User: My target is pyridoxamine 5'-phosphate oxidase from Actinomycetes: MESMQQGDLRPIDAAECLELLAVRTVGMVAFVDDDGQQLVPVNYVVRDGDVIFRTSADSFLAQLADGHEDVAFATSHQAELDQHGWNVTVRGRTSPQDATDLVGAPPRTWAGGVRDVLVRLHPEHVSGRRVHLH

My starting design is a 94-residue minibinder: LNLIGMNKKELKKVAKQMEKDFKKKIEEAEKQLKKDGKSEKEVKKARSKMEKAGKKSLSKVQKALDSGEPEQHIRDEIYDEVLIFMAVYRQALN

Computed backbone of the complex, before any changes:
């Protein structure tokens, strides 16, 4: 039973989810630390299926470069005039990214800090949904 | 790009236009990379990546057209594959 008018929310397979991640440049990172649950917007790029974001060494986000498990990332797209949208969520672990090893343009930042730290999120779980808007 | 209300015949025409538009974008990117002073090797590599992405996107759209799926699913596929190709295009220019 498949109808365009029913089932406004359709799963996207993991490979396509990873391709759609490259469509956006801003997403939300979520994790738990000693201060509780954190939810923070980041600018990111996708490289080799991984999510890479940049932060200041002075930011609390820099802790993710030490290696965190159970880090979530999400982004979405919404085009109401086209009745089209989707969201993608990734969960995985983080590691440091050496800036000299990164191919291509790095993620943008809000401000150039004294030192920038790159964090690489390695997806372990990927899910996404298409939504029909309107 | 507005696909609302298009039937399968109209969506097939969009897919053919999509192929032409991707080729035009790749030519524009190649010209821009040369203007930016990229080497012949860098330009060729970027062109190859965009051509592969375009071919993959068009293949997915053709599979959707051939699948018997509802027309809305075909529209969704076209929207997403245009977005995906354009992301590769933007990366090539960075």

How does it sit?

Reply: All structures and outcomes here are computed, not measured. The binder's third helix lays Leu83, Ile84 and Ala87 against a target helix bearing Glu19, Leu20, Ala22 and Val23. Binder Asp76, Glu77 and Asp80 form salt bridges with the target's strand residues Arg10 and Arg130, while Lys56 and Lys60, on the second helix, pair with target Glu19.

User: Does Gln72Glu, early in the third helix, improve recognition?

Reply: Gln72 rests against target His132. Predicted recognition is unaffected. Glutamate keeps that contact but sits near the like charge of target Asp8.

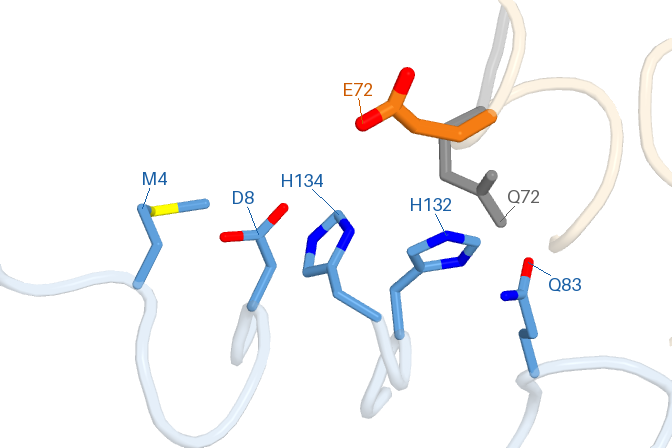
Gln72Glu near target Asp8 and His132, with the old side chain gray, the new orange and target residues blue. Throughout, dashed lines are the polar contacts of just the one model drawn; the description keeps to bonds found in a majority of the models.

User: Evaluate Gln72Met at the same site: better, worse or equivalent?

Reply: Equivalent, as modelled. Methionine also lies against target His132, suggesting that this contact needs no polar group.

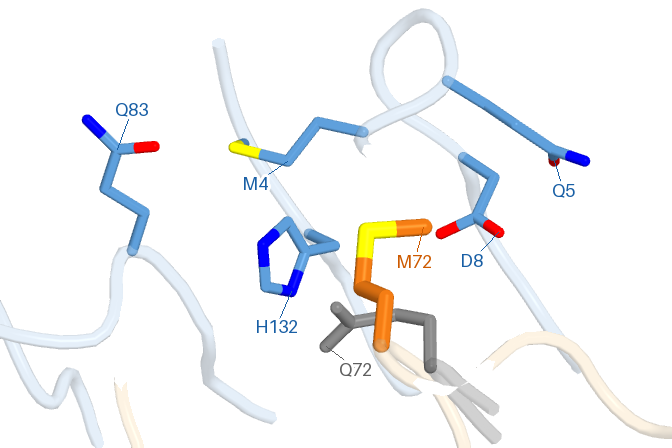
Gln72Met near target Asp8 and His132.

User: Does Glu77Lys with Asp80Ala gain or lose affinity?

Reply: Both acids pair with target Arg130 near Glu16, and Asp80 also touches target Leu20 and hydrogen-bonds to His84. Predicted affinity falls sharply, and no reliable pose emerges. Removing both salt bridges while placing lysine near arginine may be responsible, but neither mutation can be singled out.

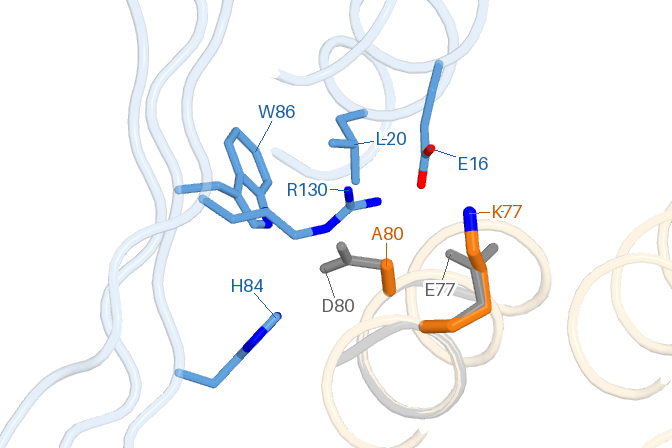
Glu77Lys and Asp80Ala overlaid on the earlier pose, near target Glu16, His84 and Arg130.

User: Does His73Ser with Asn94Met improve recognition?

Reply: His73 lies against target Arg10 and hydrogen-bonds to it, while the terminal Asn94 grazes target Ala105. Predicted recognition worsens. Methionine settles against Ala105, but serine hardly reaches Arg10, and binder Asp76 leaves target His84 and meets Arg130. The lost contacts may outweigh the new ones.

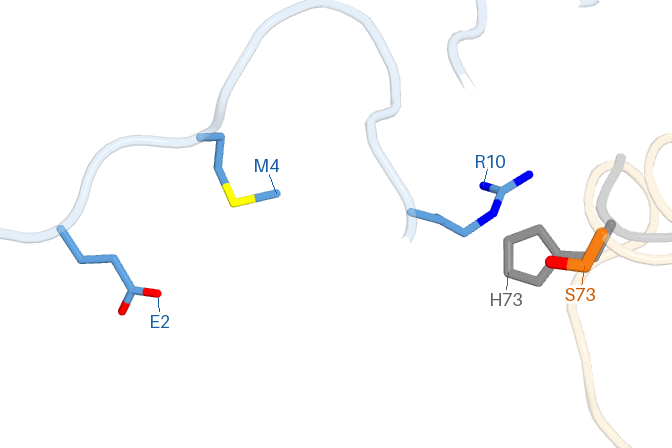
His73Ser near target Arg10.

User: Is Leu83Pro better, worse or equivalent?

Reply: Leu83 nestles against target Val23 and His77. The variant is predicted to bind far worse, with no dependable placement. Proline probably both disrupts the helix and removes hydrophobic packing.

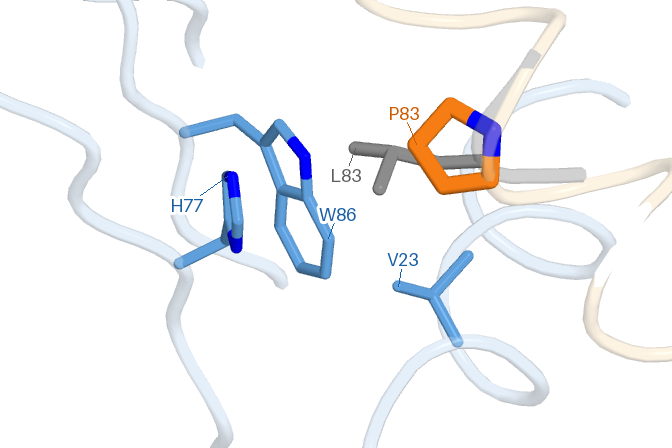
Leu83Pro overlaid on the earlier pose, near target Val23, His77 and Trp86.

User: Does Tyr79Arg gain or lose affinity?

Reply: Tyr79, in the third helix, leans on target Asp82 and His84. Predicted affinity is conserved. Arginine keeps both contacts and forms a salt bridge with Asp82. Perhaps offsetting this, binder Ile4 loses its packing and His73 its hydrogen bond.

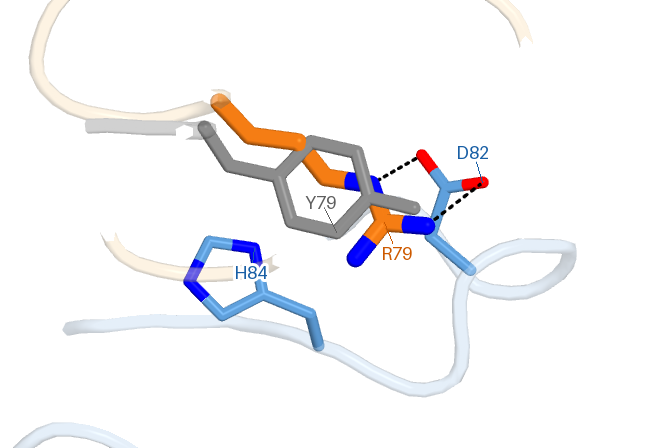
Tyr79Arg near target Asp82 and His84.

User: Does Asn94Gln, where the binder grazes target Ala105, improve recognition?

Reply: No, modelled recognition is unaffected. The longer glutamine rests on Ala105, but a small contact at the chain's end probably contributes little.

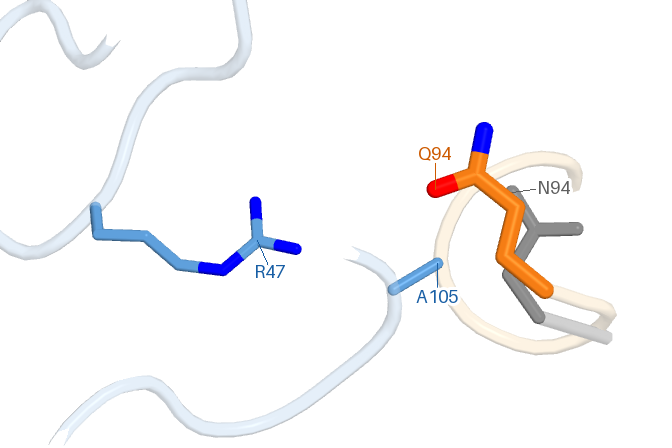
Asn94Gln near target Arg47 and Ala105.

User: Evaluate Gln72Asp, back beside target His132.

Reply: Binding is expected to be equivalent. The shorter aspartate only brushes His132, suggesting that glutamine's contact there adds little.

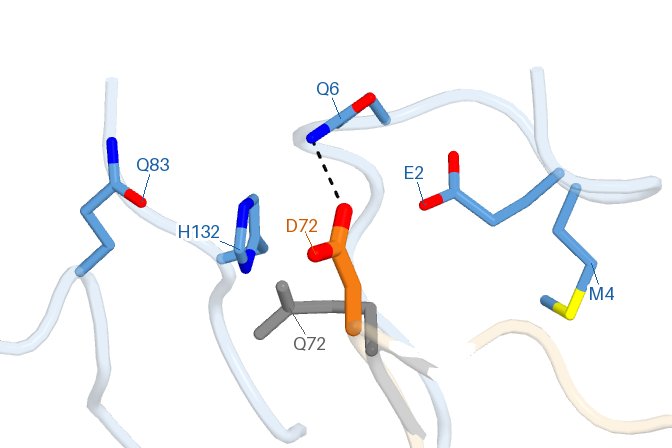
Gln72Asp near target Gln83 and His132.

User: Does Tyr79Lys, replacing the ring against target Asp82 and His84, gain or lose affinity?

Reply: Neither, in the predictions. Lysine pairs with Asp82 but leaves His84, and binder Ile4 again loses its packing. As with arginine, gains and losses seem to cancel.

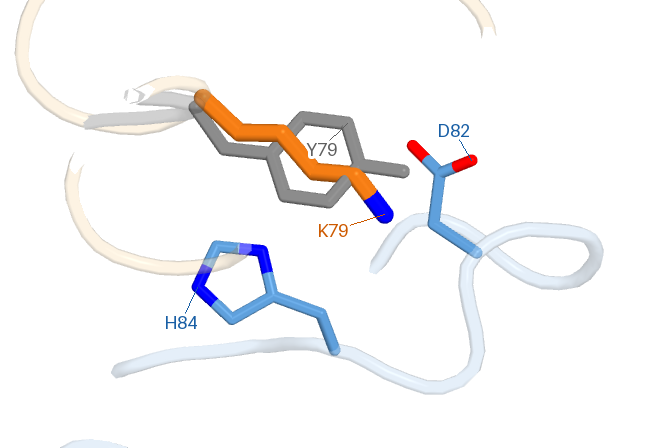
Tyr79Lys near target Asp82 and His84.

User: Does Ile4Lys with Val88Ala improve recognition?

Reply: Ile4, in a binder loop, touches target Asp82 and Gln83, while Val88, in the third helix, has no steady target partner. Predicted recognition is unaffected, so the starting design remains the current lead. Lysine exchanges packing for a hydrogen bond to Gln83, apparently an even trade, and alanine also makes no lasting contact.

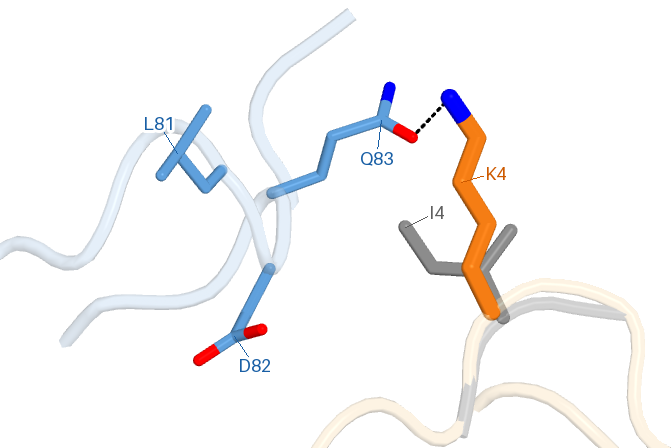
Ile4Lys near target Leu81, Asp82 and Gln83.

User: Evaluate Gln72His, again at the contact with target His132.

Reply: It is predicted to bind better and becomes the current lead. Histidine touches target His132 and His134 and hydrogen-bonds to Asp8. Binder Asp76 gains a hydrogen bond to His132, though binder Glu77 loses its salt bridge. The ring may span this patch in a way glutamate, methionine and aspartate do not.

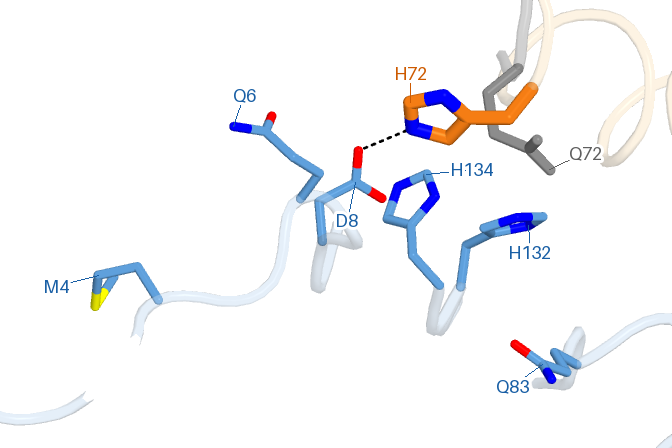
Gln72His near target Asp8, His132 and His134.

User: Does Ala87Gly gain or lose affinity against that lead?

Reply: Ala87 fits against target Ala22 and Val23. Predicted affinity drops steeply. Glycine holds neither contact, so the methyl group probably matters for packing, and perhaps for helix stability.

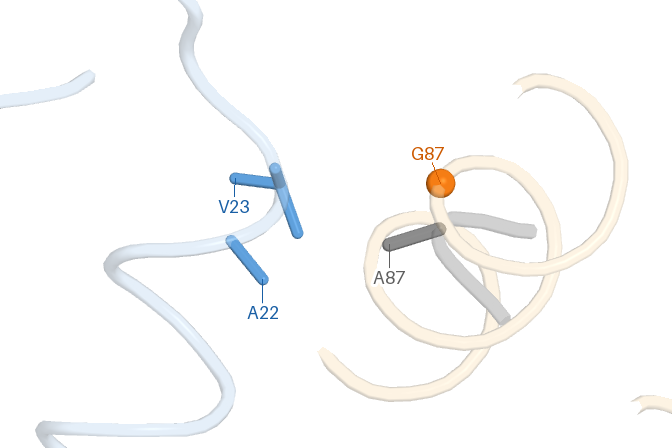
Ala87Gly near target Ala22 and Val23.

User: Does Ile84Leu improve recognition?

Reply: Ile84 sits on target Glu19 and Leu20. Predicted recognition worsens. Leucine keeps both and reaches target Val23, but binder Ala87 loses its own contact with Val23. The different branching may disturb a close fit.

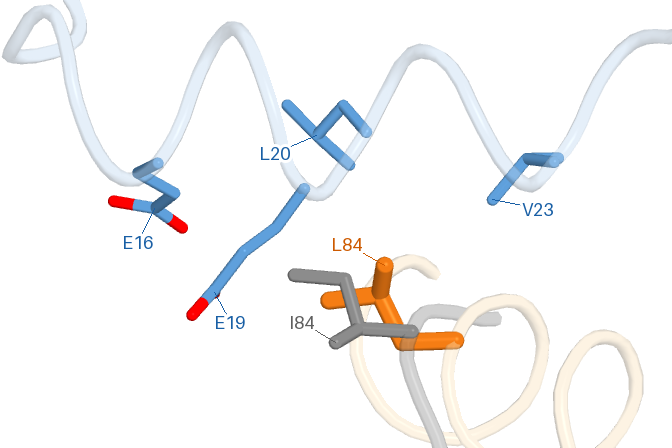
Ile84Leu near target Glu19, Leu20 and Val23.

User: Is Glu81Arg better, worse or equivalent?

Reply: Glu81, in the third helix, faces the like charge of target Glu16. The variant is a better predicted binder and becomes the current lead. Arginine bridges to target Glu16 and Glu19, although binder Lys60 loses its pairing with Glu19. Turning repulsion into attraction likely explains the gain.

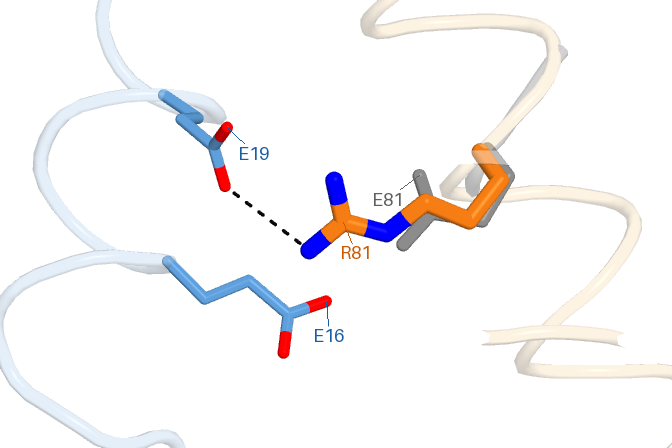
Glu81Arg near target Glu16 and Glu19.

User: Does His73Tyr with Asp80Asn gain or lose affinity?

Reply: His73 hydrogen-bonds to target Arg10. Asp80 touches target Leu20 and bonds with His84, Trp86 and Arg130, but lies near Glu16. The pair gains predicted affinity and is carried forward. Tyrosine lies against Arg10 and Arg130, with a backbone hydrogen bond to the latter. Asparagine keeps only Leu20, and binder Asp76 loses its salt bridge. Broader aromatic packing or reduced repulsion could explain the gain, but this round cannot separate them.

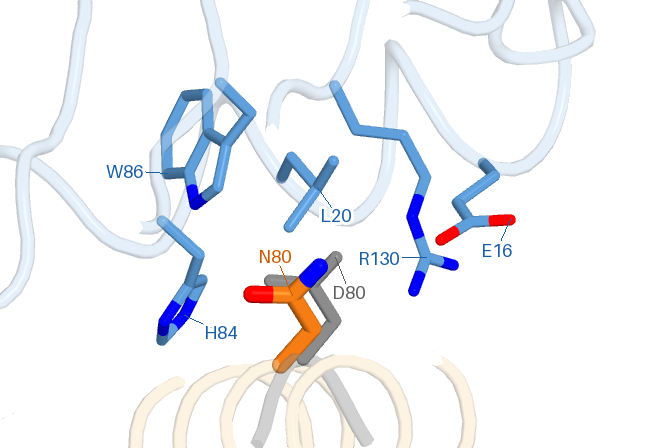
Asp80Asn near target Glu16, Leu20, His84, Trp86 and Arg130.

User: Does Arg75Tyr improve recognition?

Reply: In the current lead, Arg75 reaches from the third helix to form a salt bridge with target Asp82. Predicted recognition worsens. Tyrosine touches and hydrogen-bonds to Asp82, while binder Asn2 and Ile4 lose target Leu81. This acidic loop position seems to prefer a charged partner at 75.

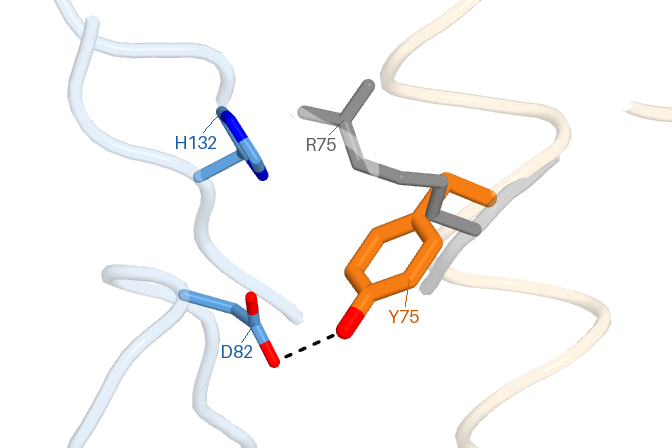
Arg75Tyr near target Asp82 and His132.

User: Evaluate Tyr79Leu with Asn80Phe.

Reply: Tyr79 touches target Asp82, and Asn80 target Leu20. Predicted binding is far worse. Leucine finds no steady partner, while phenylalanine meets target Ile12, Leu20, His84 and Arg130. The binder shifts, and its Asn2 and Ile4 lose their hold on the target loop. The bulky ring may force that shift, though either mutation could contribute.

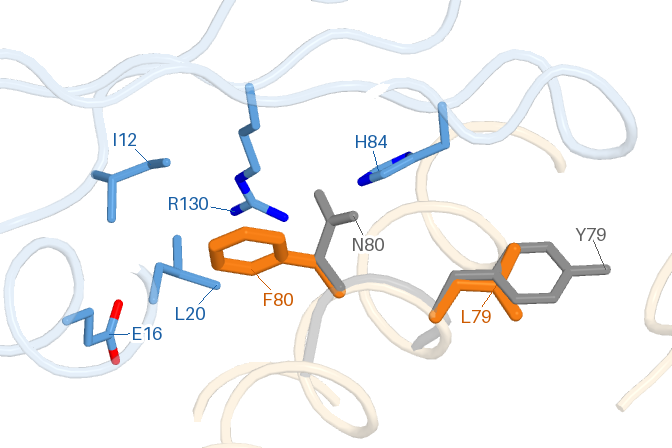
Tyr79Leu and Asn80Phe near target Ile12, Leu20, His84 and Arg130, with the old binder overlaid on the new pose.

User: Which design is best overall?

Reply: The one carrying Gln72His, His73Tyr, Asp80Asn and Glu81Arg, which is predicted to bind far better than the start, with a confidently modelled interface.

Its sequence is: LNLIGMNKKELKKVAKQMEKDFKKKIEEAEKQLKKDGKSEKEVKKARSKMEKAGKKSLSKVQKALDSGEPEHYIRDEIYNRVLIFMAVYRQALN

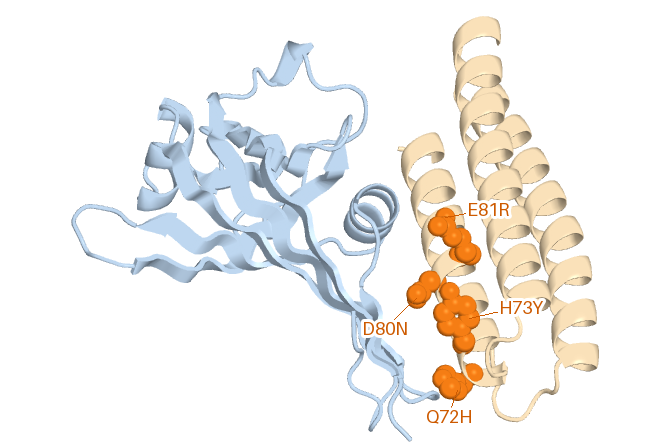
The final complex, with the target pale blue, the binder pale orange and the mutated side chains as orange spheres.

User: What does this target want from a binder?

Reply: The predictions favor a helix with closely fitting hydrophobic side chains: Leu83 against target Val23 and His77, Ile84 against target Glu19 and Leu20, and Ala87 against target Ala22 and Val23. Around these, they favor positive charges facing the target's acids, with Arg81 toward Glu16 and Glu19 and Arg75 toward Asp82. Histidine at binder position 72 suits target His132 and His134. Tyrosine at 73, against target Arg10 and Arg130, and neutral asparagine at 80 are supported as a pair.

Binder positions 4, 79, 88 and 94 tolerate some substitutions without predicted benefit. The predictions argue against proline at 83, glycine at 87, tyrosine at 75 and even leucine at 84. On the less direct evidence of paired mutations, they also disfavor serine at 73, lysine at 77 with alanine at 80, and leucine at 79 with a bulky ring at 80.